User: How can a nanobody grip a patch of bacterial glyoxalase that mixes small alanines, bulky hydrophobic side chains and charged lysines?

Target sequence: MTEKKRPSKSHVAFEAKNKKQVDAWYKAALKAGAKDNGGPGYRTEYWPGYYAAFVYDPDGHNIEVVWWDYSKVAKKRK

Starting nanobody: QVQLAESGGGLVQPGGSLRLSCSASGGGSIIYYNGWYRQAPGKQRELVASILAFGIDITNYADSVKGRFTISRDNVEKRVYLEMNNLKPEDTAVYYCNADTADGEYWGQGTQVTVSS

Predicted structure:
């Protein structure tokens, strides 16, 4: 019986510098054998400009790359 | 633009070892994935080993090479290696280095590995 490894308590996130880096990382991770856990896209329920992708590594840990798109956030007025 | 250059190929006896190296040069692009592929005469190119090159390392191997081949990378020198042990005649092929970046996929020119007594 396969033990339920997912969701794991372990969650590691890395910051990307732009949207293209998130997309490229996700494609590369799947190509390298990671399991899909959520393709690139905005997760506005977390934060308006939260753009991220998620995979499981071979040990079942949730690995994420995120870009904070500050252009989606209204600037404060004085 | 990334340029890839393989080295370390050659003629070796069955049971022998070789270490392939792939160097990456060129401006600006982050490499997210490295792969070693091989193509024998009359066969399709096949994946030998791959490594996710950003964040946490994830490696993958063809079943035919598991336990004999090891992929690794050196982030400082911008190199990826394939250590090949216990080589067999069926490992004879041209070996190609592959890299994926945000800007595209890149290939080296290939290095010949010949395993023959």
């Amino acid at each position: 019986m396969t033990e339920k490894k997912r969701p794991s308590k372990s969650h590691v996130a890395f910051e990307a510098k732009n949207k293209k880096q998130v997309d490229a990382w996700y494609k590369a991770a799947l190509k390298a054998g990671a399991k899909d856990n959520g393709g690139p896209g905005y997760r506005t329920e977390y934060w308006p400009g939260y753009y991220a992708a998620f995979v499981y590594d071979p040990d079942g840990h949730n690995i994420e790359v995120v870009w904070w798109d500050y252009s989606k956030v209204a600037k404060k007025r004085k | 633009q990334v340029q890839l250059a393989e080295s370390g190929g050659g003629l070796v006896q069955p049971g022998g070892s070789l270490r392939l190296s792939c160097s990456a040069s060129g401006g600006g692009s982050i490499i997210y994935y490295n792969g070693w592929y091989r193509q024998a005469p009359g066969k399709q190119r096949e994946l030998v080993a791959s490594i996710l090159a950003f964040g946490i390392d994830i490696t993958n191997y063809a079943d035919s090479v598991k336990g004999r081949f090891t992929i690794s990378r050196d982030n400082v020198e911008k190199r990826v290696y394939l250590e090949m042990n216990n080589l067999k005649p069926e490992d004879t092929a041209v070996y190609y280095c592959n890299a994926d970046t945000a800007d595209g996929e890149y290939w080296g020119q290939g290095t010949q590995v010949t395993v023959s007594s």

Advisor: It has to cover the nonpolar surface closely while leaving the charges paired or in water. The starting design sets its CDR1 and CDR2 loops against the target's helix around Trp25 and Ala28, with CDR2 also reaching strand residues Ile63 and Val65. Acidic CDR3 residues pair with target Lys20 and Lys31. Numbering is sequential along each chain, not an antibody scheme. All structures and binding outcomes here are computational predictions, not experimental measurements.

User: What happens with binder tyrosine 33 to tryptophan and phenylalanine 54 to leucine together?

Advisor: The calculation strongly disfavors this variant. Tyr33 in CDR1 originally lies against target Ala28, Lys31 and Ala32, and Phe54 in CDR2 against Trp25 and Val65. The variant has no reliable pose, so its contacts cannot be read, and neither substitution can be singled out.

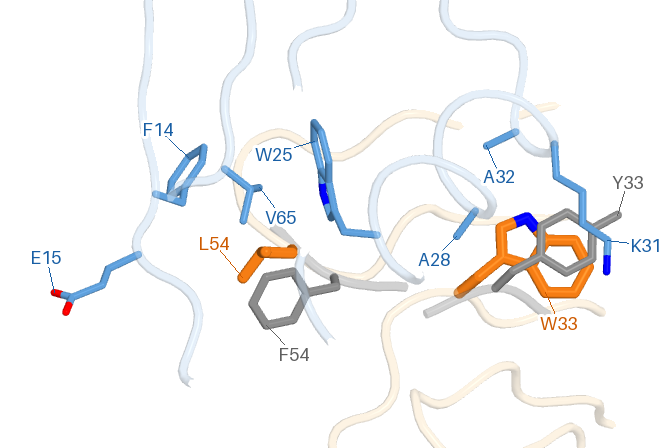
Tyrosine 33 to tryptophan and phenylalanine 54 to leucine near target Trp25, Ala28, Lys31 and Val65, with old side chains gray, new ones orange and target residues blue. In every panel, a dashed line is a polar contact in that particular model; some don't hold up in repeat predictions, and the text doesn't count them.

User: And tyrosine 32 to leucine, in CDR1?

Advisor: Predicted binding is stronger, and this variant becomes the reference. Tyr32 touches target Gln21, Ala24 and Trp25, whereas leucine touches only Ala24. Binder Phe54 also gains a backbone hydrogen bond to Trp25, so the smaller side chain may let the neighboring loop settle better.

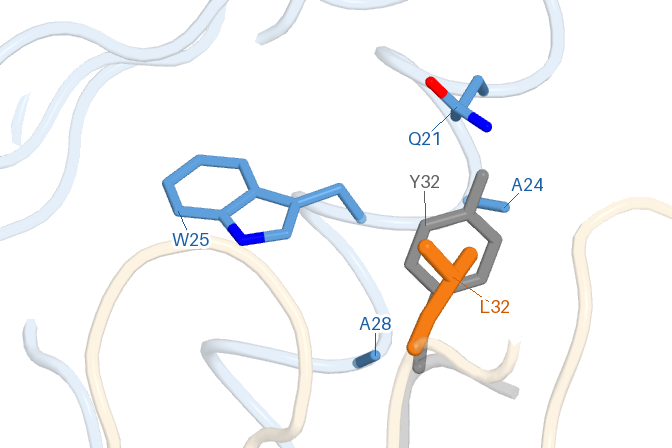
Tyrosine 32 to leucine, with target Gln21, Ala24, Trp25 and Ala28.

User: What about phenylalanine 54 to tyrosine?

Advisor: It is predicted to be harmless, with no gain, so the reference stays. Tyrosine keeps the packing and backbone hydrogen bond with target Trp25. It adds a hydrogen bond to the Glu15 backbone but loses Val65, perhaps an even trade.

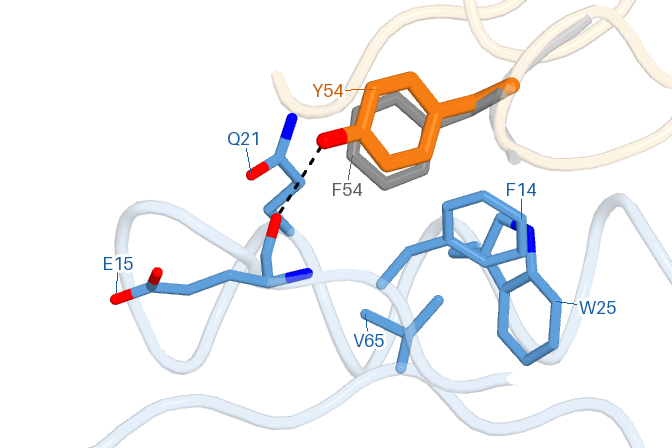
Phenylalanine 54 to tyrosine, with target Glu15, Trp25 and Val65.

User: How does alanine 102 to tyrosine fare in CDR3?

Advisor: This variant is expected to be a much weaker binder. Alanine rests against target Lys20, while tyrosine lies against Gln21 instead. The ring is probably too large for the spot the methyl group occupies.

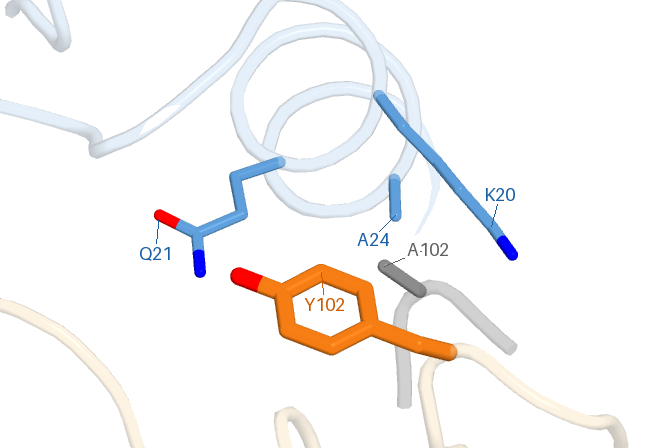
Alanine 102 to tyrosine, with target Lys20, Gln21 and Ala24.

User: Isoleucine 58 to leucine, in CDR2?

Advisor: Predicted binding is about the same, and isoleucine stays. It contacts target Asp57 and Pro58. Leucine keeps Pro58 and exchanges Asp57 for Ala32, Gly33 and Ala34, suggesting that either hydrophobic shape suits this spot.

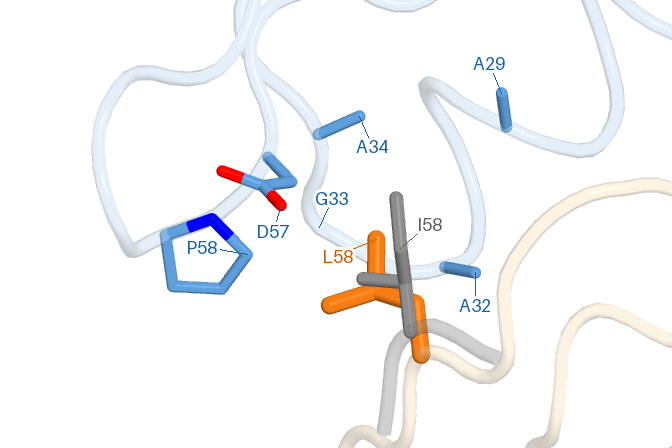
Isoleucine 58 to leucine, with target Ala32, Gly33, Ala34, Asp57 and Pro58.

User: Suppose serine 50 to aspartate is paired with leucine 52 to isoleucine.

Advisor: These CDR2 substitutions are predicted to weaken binding greatly. Ser50 only grazes target Lys31 and Ala32, while aspartate presses on Ala32. Isoleucine 52 keeps Ala28 and Ala29 but trades Trp25 for Ala32.

Binder Asn98 gains a hydrogen bond to Lys31, but Phe54 loses its bond to Trp25, and Ile56 leaves target Asp57 and Ile63. A charge against nonpolar surface or the altered branching could be unseating the loop.

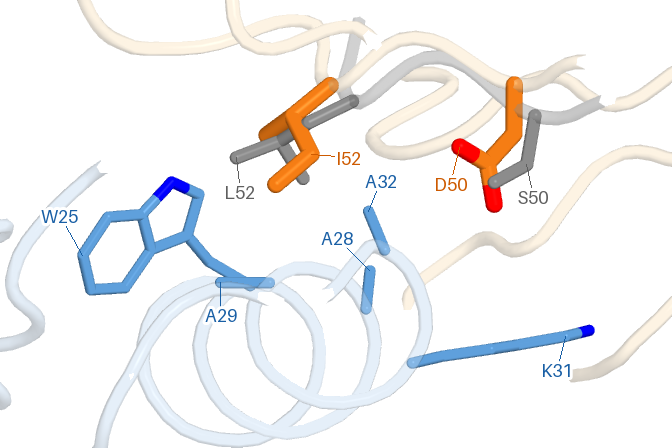
Serine 50 to aspartate and leucine 52 to isoleucine, with target Trp25, Ala28, Ala29, Lys31 and Ala32.

User: What of isoleucine 56 to valine with alanine 102 to valine?

Advisor: Predicted binding is essentially unchanged, so neither is carried forward. In CDR2, Val56 keeps target Phe14 and Ile63 but drops Asp57. Val102 keeps Lys20 and adds Gln21, while binder Tyr33 loses Ala28. Position 102 appears to accommodate modest growth, though the two effects could offset each other.

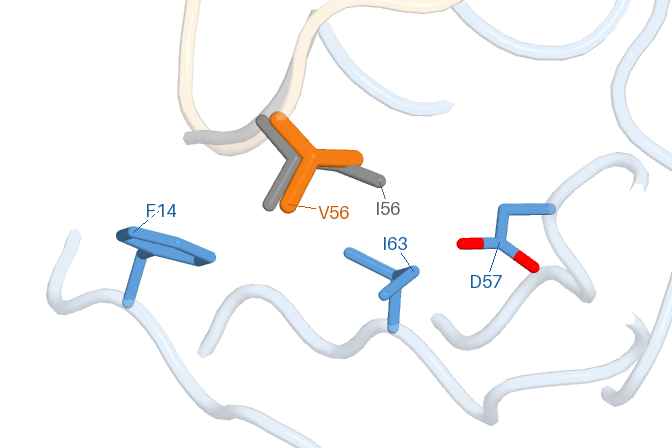
Isoleucine 56 to valine, with target Phe14, Asp57 and Ile63.

User: And phenylalanine 54 to leucine on its own?

Advisor: Predicted binding is far weaker. Leucine retains the packing and backbone hydrogen bond with target Trp25 but loses Val65. Tyrosine loses Val65 too without a penalty, so what leucine lacks is probably the broad aromatic face, or a compensating hydrogen bond.

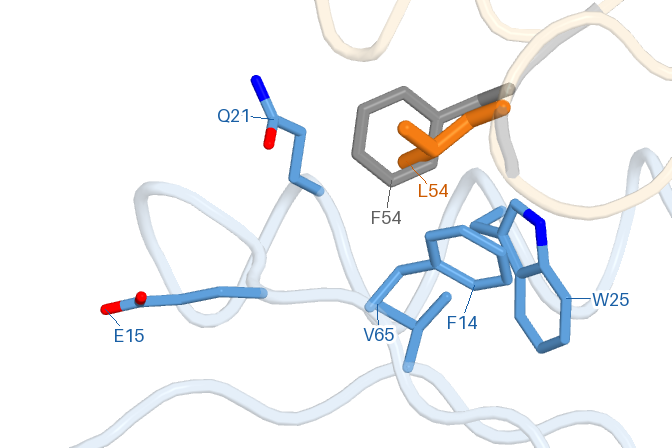
Phenylalanine 54 to leucine, with target Phe14, Trp25 and Val65.

User: What does threonine 101 to arginine do in CDR3?

Advisor: It is predicted to be harmful. Both residues merely brush target Ala24, but binder Asp103 loses its salt bridge to Lys20. An added positive charge may disturb this acidic loop as it faces the target's lysines.

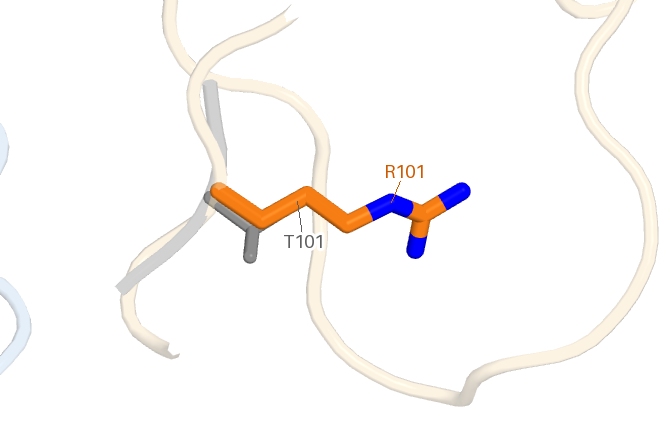
Threonine 101 to arginine, with no target residue near enough to be drawn.

User: Serine 50 to methionine?

Advisor: The calculation disfavors it heavily. Methionine sits against target Ala32, which serine hardly reaches, and binder Ile58 gains contact with Ala32 too. These added contacts do not explain the penalty, although both variants that enlarge position 50 fare badly, hinting at limited room.

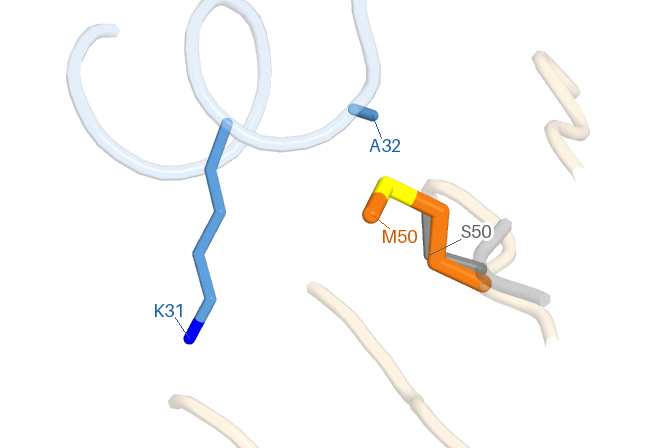
Serine 50 to methionine, with target Lys31 and Ala32.

User: How about aspartate 103 to glutamate?

Advisor: The substitution is predicted to be neutral, and aspartate stays. Its salt bridge to target Lys20 disappears, and glutamate finds no lasting partner. That bridge may therefore contribute little, and its loss alone is unlikely to explain the Arg101 result.

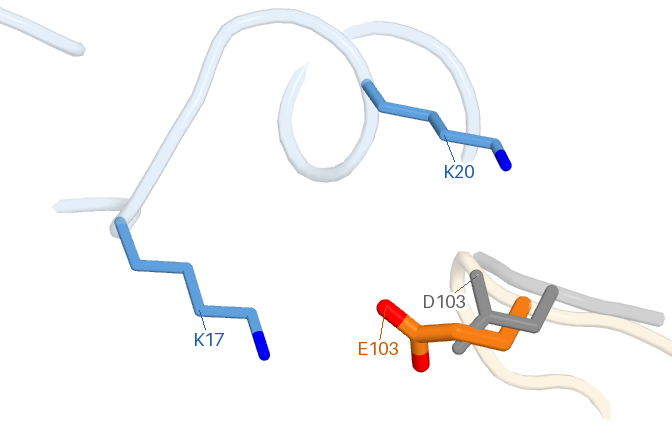
Aspartate 103 to glutamate, with target Lys17 and Lys20.

User: What about serine 29 to aspartate with isoleucine 56 to valine?

Advisor: The pair is favored by the calculation and becomes the reference. Position 29 in CDR1 makes no persistent target contact as either residue. Val56 again keeps target Phe14 and Ile63 while releasing Asp57. Extra negative charge might suit this lysine-bearing site, but the contacts show no clear cause, and neither substitution is tested alone.

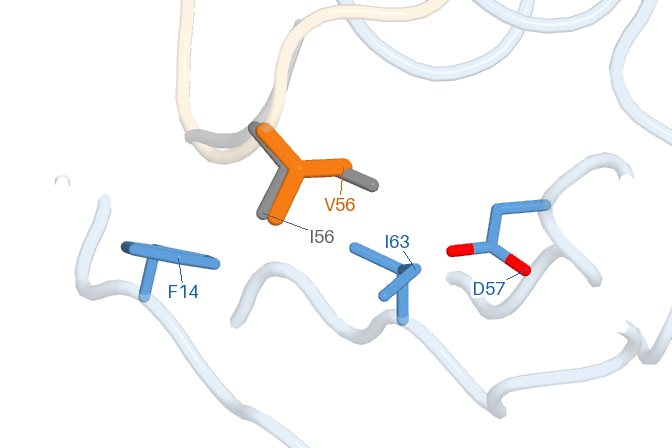
Isoleucine 56 to valine, with target Phe14, Asp57 and Ile63.

User: And alanine 53 to threonine, in CDR2?

Advisor: It is predicted to strengthen binding, so Thr53 joins the reference. Neither residue holds a contact with the target. Threonine's branched side chain might steady the loop between binder Leu52 and Phe54, but that is conjecture.

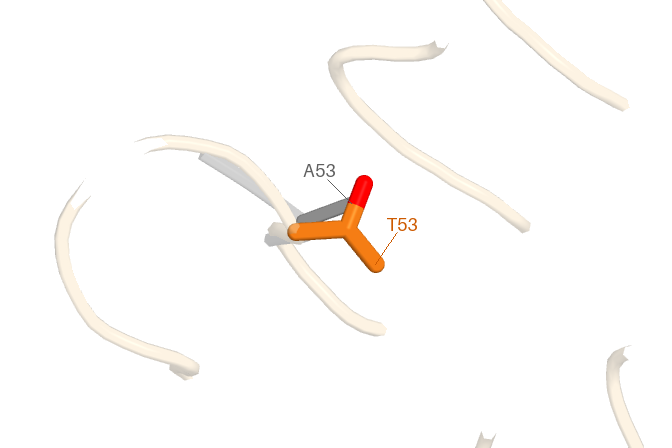
Alanine 53 to threonine, with no target residue near enough to be drawn.

User: What happens with glycine 55 to arginine in the same loop?

Advisor: Predicted binding is weaker. Glycine scarcely meets target Phe14, whereas arginine lies against it and hydrogen bonds to the Glu15 backbone. However, binder Phe54 loses its hydrogen bond to Trp25, and Val56 loses target Ile63. The new contacts seem to come at the neighbors' expense.

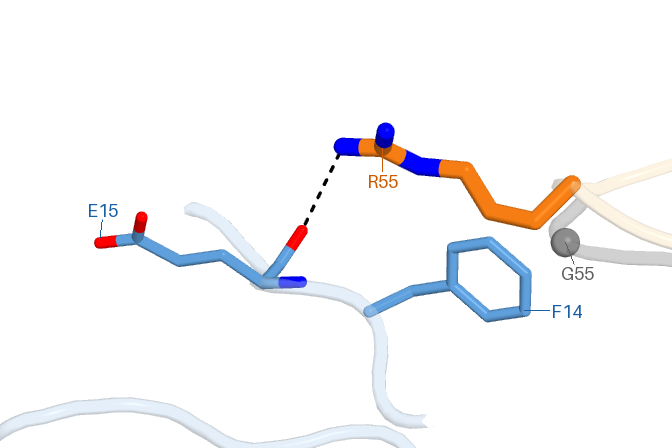
Glycine 55 to arginine, with target Phe14 and Glu15.

User: And glycine 55 to leucine?

Advisor: A far weaker binder is expected. Leucine reaches target Phe14 and Trp25, but binder Tyr33 loses Ala28 and Phe54 loses Val65. Since charged and nonpolar replacements both disturb other contacts, the loop may need glycine's small size or backbone freedom.

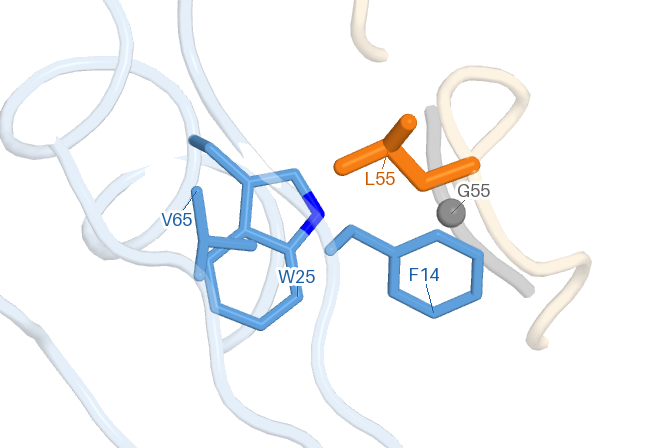
Glycine 55 to leucine, with target Phe14, Trp25 and Val65.

User: What about glycine 55 to arginine combined with aspartate 103 to asparagine?

Advisor: The calculation disfavors the combination. Arg55 again contacts target Phe14 and Glu15, with the same losses at binder Phe54 and Val56. Asn103 replaces the salt bridge to Lys20 with a hydrogen bond. The outcome resembles that of Arg55 alone, so arginine could account for it.

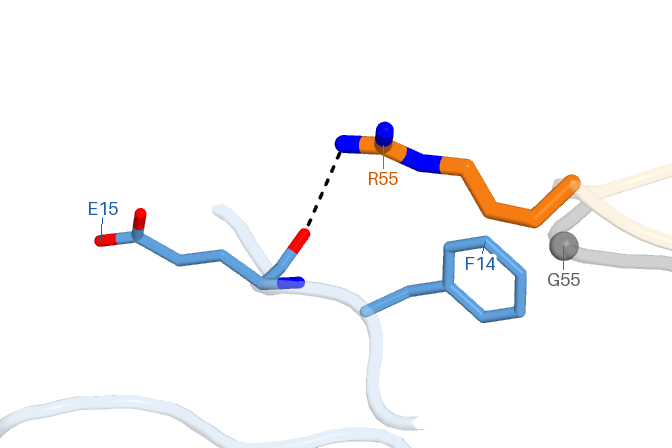
Glycine 55 to arginine, with target Phe14 and Glu15.

User: Which design comes out best overall?

Advisor: It carries serine 29 to aspartate, tyrosine 32 to leucine, alanine 53 to threonine and isoleucine 56 to valine. Its predicted binding is far stronger than the starting design's, and its interface is modelled with confidence.

Final nanobody: QVQLAESGGGLVQPGGSLRLSCSASGGGDIILYNGWYRQAPGKQRELVASILTFGVDITNYADSVKGRFTISRDNVEKRVYLEMNNLKPEDTAVYYCNADTADGEYWGQGTQVTVSS

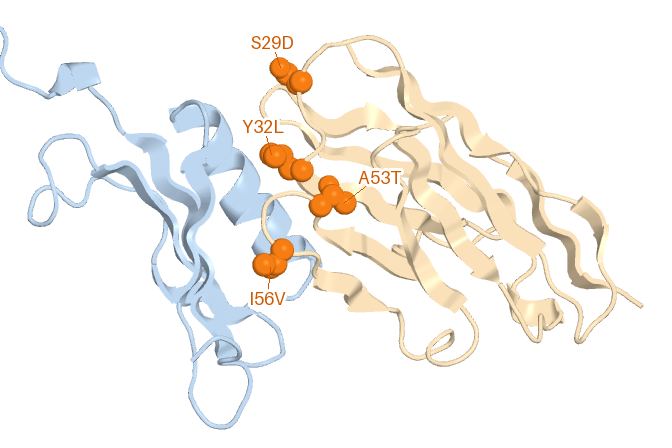
The final complex, with the target pale blue, the binder pale orange and the side chains that differ from the start as orange spheres.

User: So what does this target want from a binder?

Advisor: The predictions favor a close hydrophobic fit, with an aromatic ring at binder position 54 against target Trp25. Around it, Leu32 covers target Ala24, Tyr33 and Leu52 cover the helix near Ala28, Val56 meets Phe14 and Ile63, and isoleucine or leucine at 58 meets Pro58. Binder Asp100 and Asp103 pair with target Lys31 and Lys20, though the first is untested and the second appears dispensable. Thr53 is favored without touching the target, as is Asp29 when paired with Val56.

The calculation prefers serine at 50, glycine at 55 and a small residue at 102. It argues against leucine at 54, arginine at 101, and bulky additions that gain contacts of their own while displacing those of their neighbors.